Recognition of a pyridoxamine 5'-phosphate oxidase domain protein by a minibinder

The starting design is a helical binder of 72 residues that rests its third and fourth helices against a bacterial pyridoxamine 5'-phosphate oxidase N-terminal domain-containing protein. All structures and outcomes here are computed predictions, and none comes from an assay.

Target sequence: MTDSDAAAAPGPPGPPGPMTTEEMEIFLAGGEVCRVSCLDDDGWPYAAPVWHEYSDGGFYLVGREESQWAIYMSRNPSTFICIDTVAVPQKVLVKGAAEVIERPNVGGKWVEIARRMSVRYLGEDGPKYLEPSLSDPRWLIFIRPKTIKTWRGNFSRLQ

Starting binder: MTVEELAKEIKKALDAGDIKEAASIYIGYATANGLLYDAKFMKEVLRRLKNEFGVTHEKLAAFVQEFFKQID

Modelled complex:
Amino acid sequence: MTDSDAAAAPGPPGPPGPMTTEEMEIFLAGGEVCRVSCLDDDGWPYAAPVWHEYSDGGFYLVGREESQWAIYMSRNPSTFICIDTVAVPQKVLVKGAAEVIERPNVGGKWVEIARRMSVRYLGEDGPKYLEPSLSDPRWLIFIRPKTIKTWRGNFSRLQ
Amino acid sequence: MTVEELAKEIKKALDAGDIKEAASIYIGYATANGLLYDAKFMKEVLRRLKNEFGVTHEKLAAFVQEFFKQID
């Protein structure tokens, strides 16, 4: 982290412990995928790495029509999100409930969310890379947090 | 293999019209290095393909979409 931004180096990280709201929002606005878990039709855990957008007090997920995690969430709303980093030990853990905002469709609310996600994950040209696939149907799912636990630490002994 | 060598191999596959192979090359390298879901790494590879190797936006879009198809 610090090496990539040496010219405008951020101040040292704070002490280990829960994130402030601002620290969490900065972390969630970064490029870390979430690992979302849900329950399959037999009640067993299923997990997948997914792009997310944290806004409106929860997590938007945009899924391809065939995405198994979206299908399972449409059938059972119980979900959990893990977002973490390895190099700088940070995590956000969310117990939540999935809400299907839009079933697979073309041109719905998911489009502008996907465009913002593409900038976050692919850079300023992300929307251009997304454009040819906008005709492919997508789910829009919102995960409403029940609890959010955060932690920020220092693994310098491990590095 | 270096990131530059990776980008060259991806470009070769894209020039040959083999979008599936291009994505597979990226995924194999990124997985082996713990970078599969690392946005900074994806941005760096896309930057090299665009700016250093002149890959068109159309081919970059196809590459990105195939990447998501393969990891989904």

The binder's K43, L46, L60, A61, V64 and Q65 meet a largely helical stretch of the target running from R120 to S133. To one side, binder Y37 lies on target V33 and P49, F68 on target W51, and the terminal D72 beside target R64. Each design makes replacements in the parent sequence, the best binder so far, and is compared with it.

The first design combines L46F and A61M. Binder L46 packs on target L122 and Y129, and A61 on target Y129 and P132. Taken together, the replacements appear to disfavor binding strongly in the prediction. No reliable complex emerges, perhaps because larger side chains crowd Y129, although neither replacement can be blamed individually.

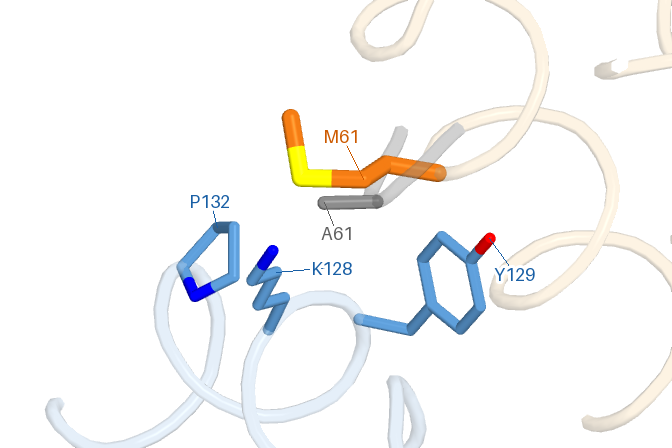
A61M beside target K128, Y129 and P132, with the old side chain gray, the new one orange and target residues blue. Only one of the repeated predictions is pictured each time, with dashes for its possible hydrogen bonds; the text follows the consensus of the predictions, so the two can differ.

The next design carries M42A, K50I, Q65N and K69H. Binder K50 forms a salt bridge with target D125, Q65 hydrogen bonds to target S133 and the Y129 backbone, and M42 and K69 graze target L122 and R64, respectively. Introduced into this binder, the set is a major setback for predicted binding. The binder finds no dependable placement. Isoleucine cannot form a salt bridge, and the shorter asparagine may fall short of glutamine's partners.

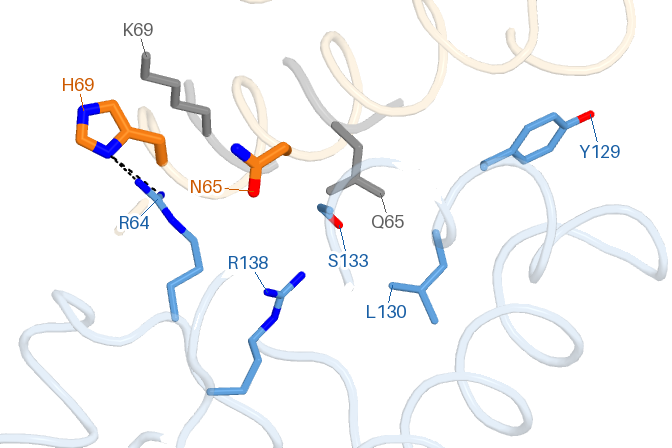
Q65N and K69H with target R64, Y129, L130, S133 and R138.

H57F replaces a histidine that rests on target K128. With this replacement, the modelled complex stays about as strong as before. The phenylalanine also reaches target D125 and Y129, but the extra contact brings no evident gain, and the parent sequence is kept.

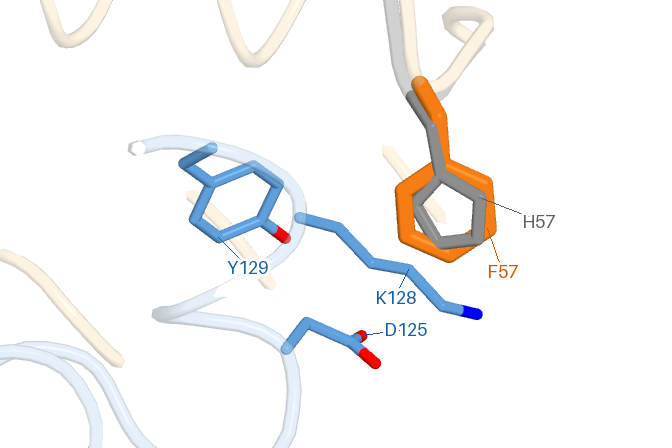
H57F with target D125, K128 and Y129.

Another design joins L46I, K50F, V64I and D72T. Binder L46 and V64 flank target Y129, K50 pairs with target D125, and D72 pairs with target R64 and hydrogen bonds to target S67. The combination appears highly detrimental to predicted binding. No credible arrangement remains, plausibly because both side-chain charges are removed while the packing around Y129 is reshaped.

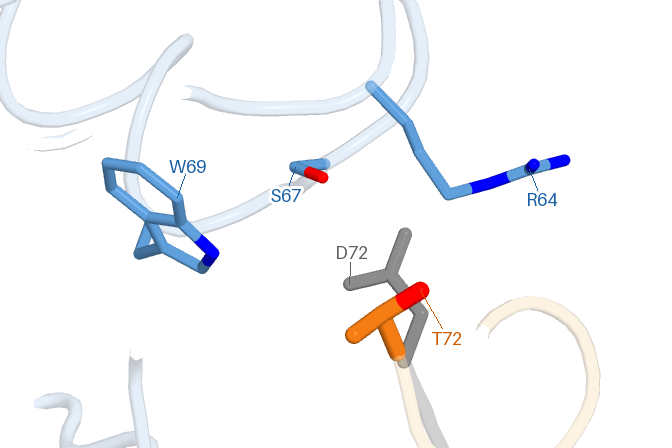
D72T, overlaid on the parent's pose, with target R64, S67 and W69.

A32S alters an alanine in the binder's second helix that has no lasting contact with the target. With A32S in place, the target is predicted to be engaged better than by the parent sequence. The serine makes no steady contact either, and although binder H57 now touches target Y129, the contacts do not explain the gain. This design becomes the parent sequence.

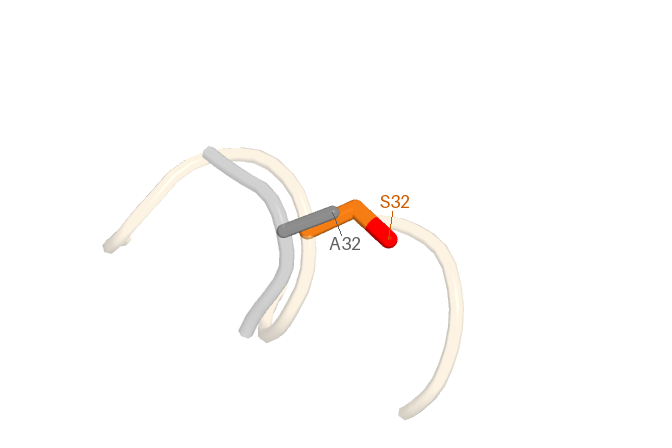
A32S, with no target residue near enough to be drawn.

A61W and V64A change an alanine lying on target Y129 and P132 and a valine lying on Y129. Taken as a pair, they appear to disfavor binding severely in the model. The complex is no longer well defined. Tryptophan may be too large for the alanine's place, while trimming the valine may leave the tyrosine less covered.

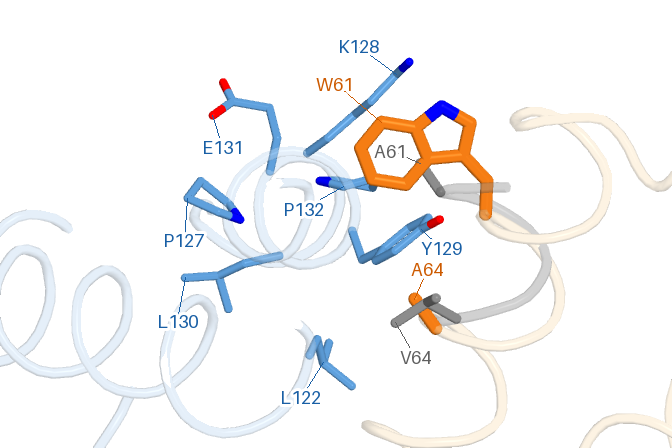
A61W and V64A with target L122, Y129, P132 and neighboring residues.

K69R exchanges a lysine that only brushes target R64. Introduced into this binder, it is a setback for predicted binding. The new arginine brings its positive charge close to R64, suggesting repulsion. Since lysine is also positive, the penalty probably depends on where the charge settles.

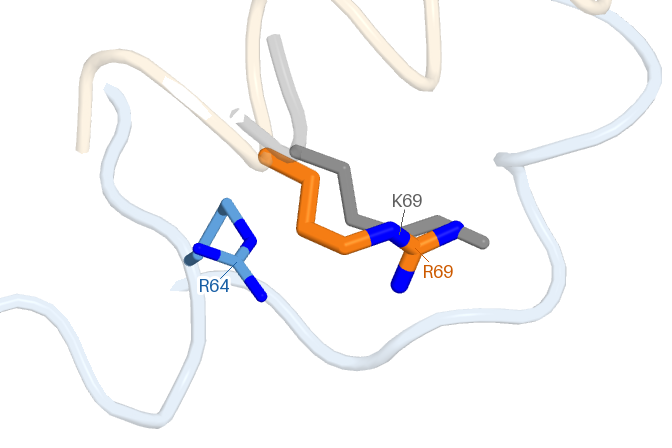
K69R with target R64.

The following design contains K40R, K43I, L60Y and D72E. Binder K40 has no steady partner, whereas K43 hydrogen bonds to the backbone of target R120 and lies along Y121, L122 and G123. Binder L60 packs on target Y129, and D72 pairs with target R64. Owing to these replacements, the modelled complex weakens sharply. No trustworthy pose is found. Isoleucine lacks lysine's side-chain hydrogen bond donor, and tyrosine may overfill the leucine's space.

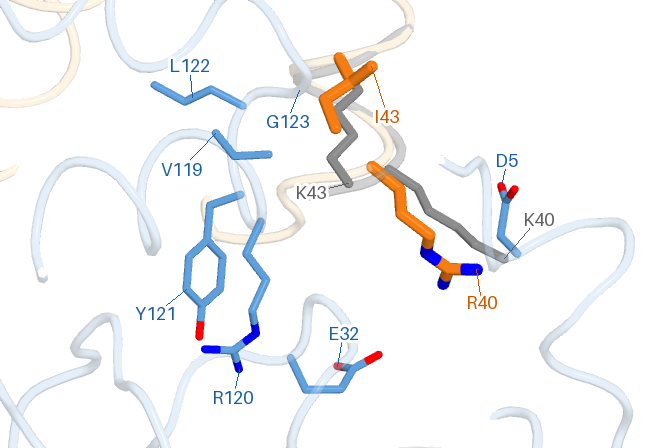
K43I and K40R, overlaid on the parent's pose, with target E32 and V119 through G123.

A related design uses A39L, K43Y, L60M and D72E. Binder A39 sits against target G31 and Y121, while K43, L60 and D72 meet the target's R120 backbone, Y129 and R64, respectively. The set appears very detrimental to computed binding. Again the binder has no settled position, possibly because leucine and tyrosine are too bulky so near the target backbone.

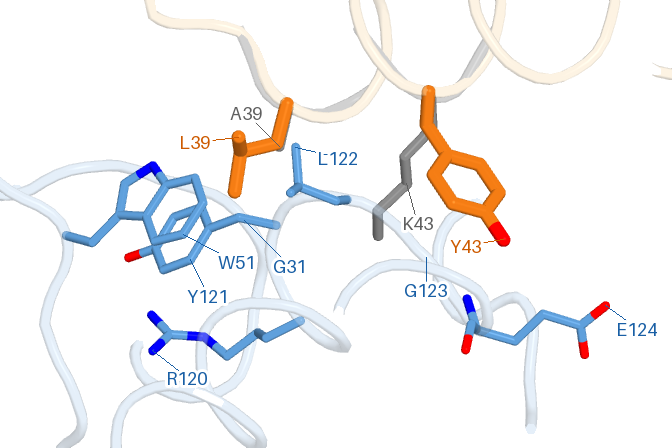
K43Y and A39L, overlaid on the parent's pose, with target G31 and R120 through E124.

A39S and F68Y each add a hydroxyl, to the alanine against target G31 and Y121 and to the phenylalanine on target W51. With both in place, the target is predicted to be engaged better than by the parent sequence. Binder S39 keeps its packing and hydrogen bonds to the G31 backbone, Y68 stays on W51, and binder V64 gains contact with target L122. A hydrogen bond added with little bulk is a plausible cause, but the replacements are not tested separately. Both are carried forward.

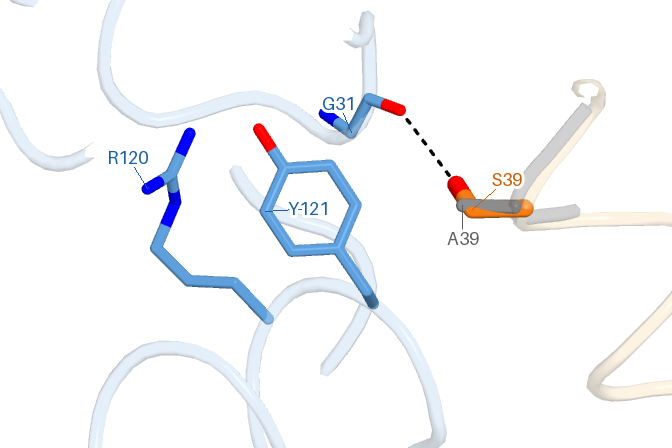
A39S with target G31, R120 and Y121.

The next design brings together A7L, Y26L, H57N and K69R. Binder A7 and Y26 have no steady target contact, H57 packs on target K128 and Y129, and K69 skims target R64. Taken together, the replacements appear to favor binding in the prediction. Neither leucine makes steady contact, N57 touches its partners only lightly, and R69 now merely skims R64. Binder Y68 gains target L122, while K50 approaches the like charge of target K128. These shifts offer no clear explanation, though a change in the binder's own packing is possible. This design becomes the parent sequence.

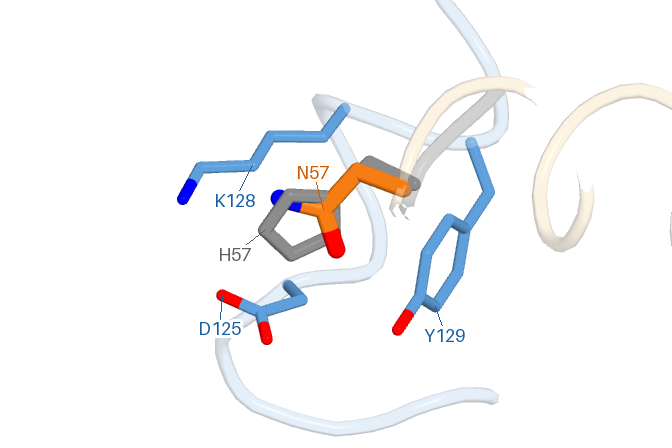
H57N with target D125, K128 and Y129.

Y37S replaces the loop tyrosine lying on target V33 and P49. Introduced into this binder, it is a setback for predicted binding. Serine makes only glancing contact with target V33, R35 and P49, which suggests that the ring's broad surface is useful on this nonpolar patch.

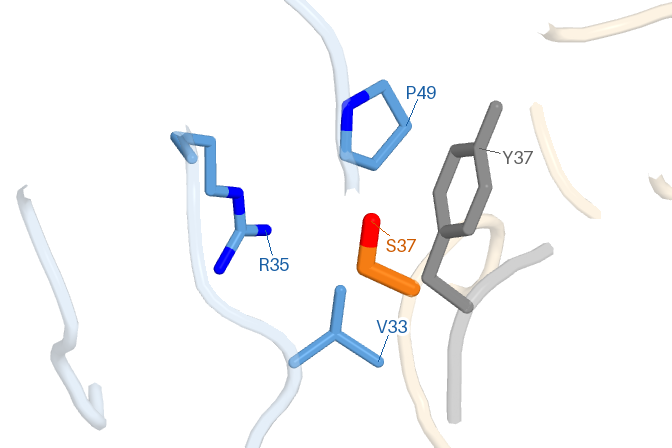
Y37S with target V33, R35 and P49.

R69K restores lysine where the arginine hardly meets target R64. After this replacement, the complex is predicted to hold about as well as before. Lysine packs on R64 without evident benefit, so its earlier advantage seems to depend on the surrounding sequence. The parent sequence retains R69.

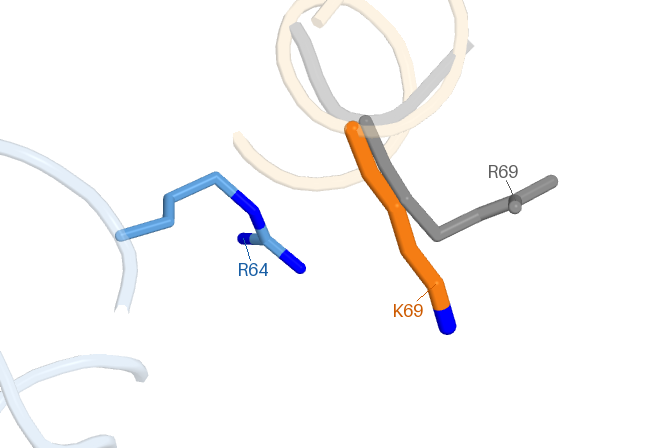
R69K with target R64.

A further design combines L46Y, N57Q, L60M and R69A. Binder L46 touches target L122 and Y129, and L60 touches Y129. Binder N57 grazes target K128 and Y129, and R69 grazes target R64. The combination appears strongly detrimental to predicted binding. Binder Y46 keeps L122 but loses Y129, while M60 stays on Y129, Q57 packs on K128, A69 remains marginal and K50 packs on target D125. Poorer enclosure of Y129 may contribute.

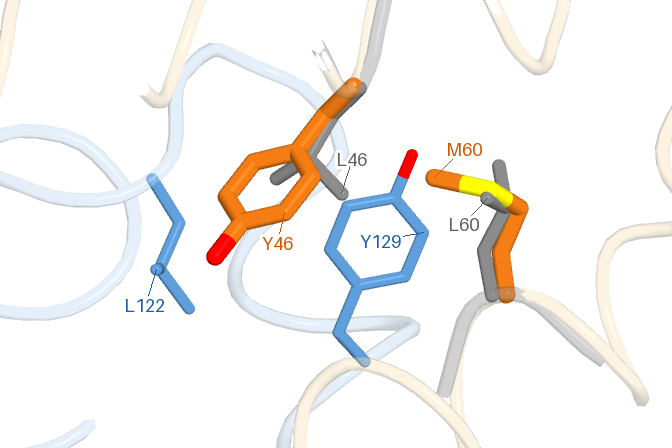
L46Y and L60M with target L122 and Y129.

Y37F, S39W, K43E and K50H affect the binder's tyrosine on target V33 and P49, its hydrogen bonds to the target backbone at G31 and R120, and its salt bridge to target D125. With these in place, the target is predicted to be engaged far worse than by the parent sequence. No convincing complex forms. Tryptophan probably crowds the serine's site, and glutamate cannot donate a side-chain hydrogen bond as lysine does.

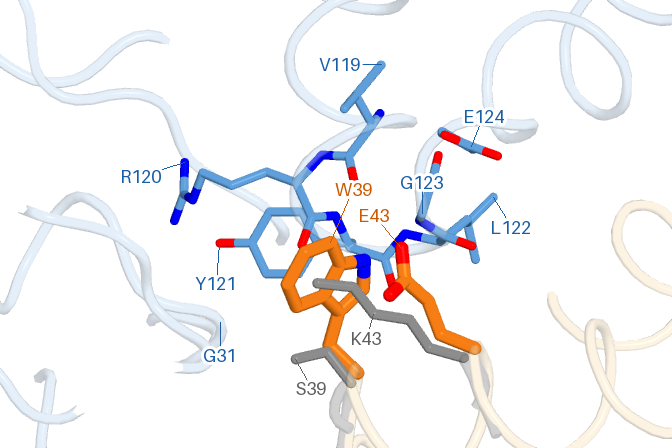
K43E and S39W, overlaid on the parent's pose, with target G31 and V119 through E124.

Another design carries Y37V, K43Q, N57P and D72Q. Binder Y37 covers target V33 and P49, K43 bonds to the target's R120 backbone, N57 lightly meets target K128 and Y129, and D72 pairs with target R64. Taken as a group, the replacements appear to disfavor binding heavily in the model.

Binder V37 keeps the tyrosine's partners, Q43 bonds to the target's Y121 backbone instead, and P57 grazes Y129. Binder Q72 trades the salt bridge for hydrogen bonds with target Y46 and P49. Binder Q65 gains a bond to target R64 and I71 reaches P49, but V64 leaves target Y129 and Y68 leaves target L122. The binder seems to shift at the expense of its central packing, and proline may also disturb its fourth helix.

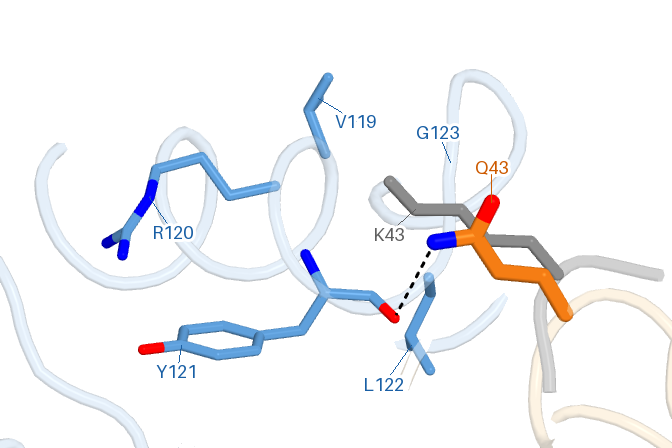
K43Q with target V119 through G123.

Y37F, L46M, R69Y and D72S change the binder's tyrosine on target V33 and P49, its leucine on target L122 and Y129, and the arginine and aspartate that respectively graze and pair with target R64. Introduced into this binder, they are a large setback for predicted binding. The placement becomes uncertain. Loss of the aspartate's charge or the leucine's shape could be responsible.

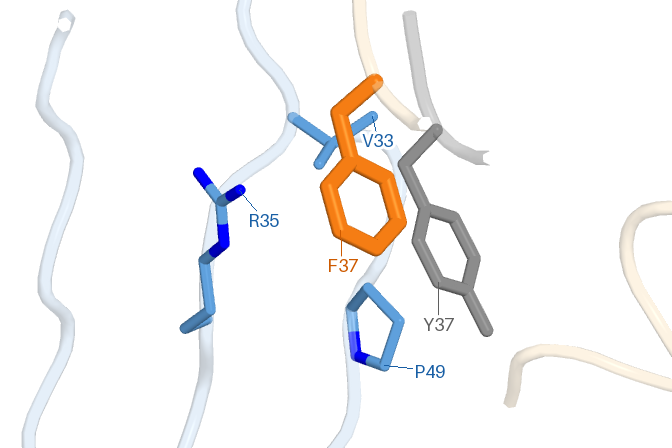
Y37F with target V33, R35 and P49.

The best design overall carries A7L, Y26L, A32S, A39S, H57N, F68Y and K69R. It is predicted to bind far better than the starting design, through a confidently modelled interface.

Final binder: MTVEELLKEIKKALDAGDIKEAASILIGYATSNGLLYDSKFMKEVLRRLKNEFGVTNEKLAAFVQEFYRQID

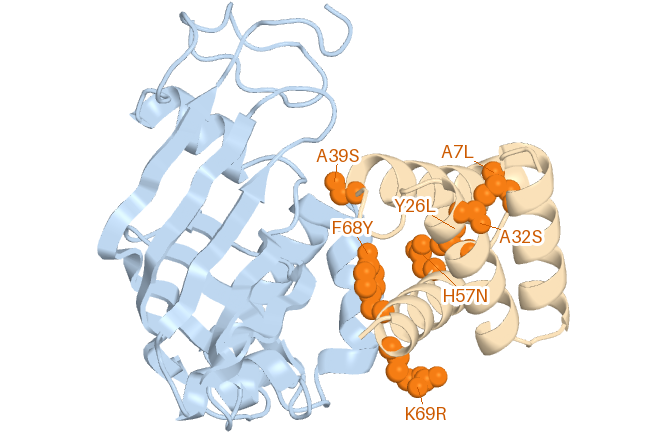
The whole final complex, with the target pale blue, the binder pale orange and side chains that differ from the start shown as orange spheres.

The predictions favor a binder that surrounds target Y129 and neighboring L122 with small or medium aliphatic side chains, as L46, L60, A61 and V64 do. They favor aromatic rings at binder positions 37, over target V33 and P49, and 68, over target W51 and L122. The favored polar side chains are a small hydrogen bond donor at binder position 39 for the target's G31 backbone, lysine at 43 for its R120 backbone, lysine at 50 for its D125, glutamine at 65 for its Y129 backbone and S133, and aspartate at 72 for its R64.

Binder positions 57 and 69 are more tolerant, provided a positive charge does not press toward target R64. The predictions argue against shrinking binder Y37 to serine, adding bulk at 39, 46 or 61, and giving up the salt bridges. Only the first of these is tested alone, so the others are inferences from combined replacements.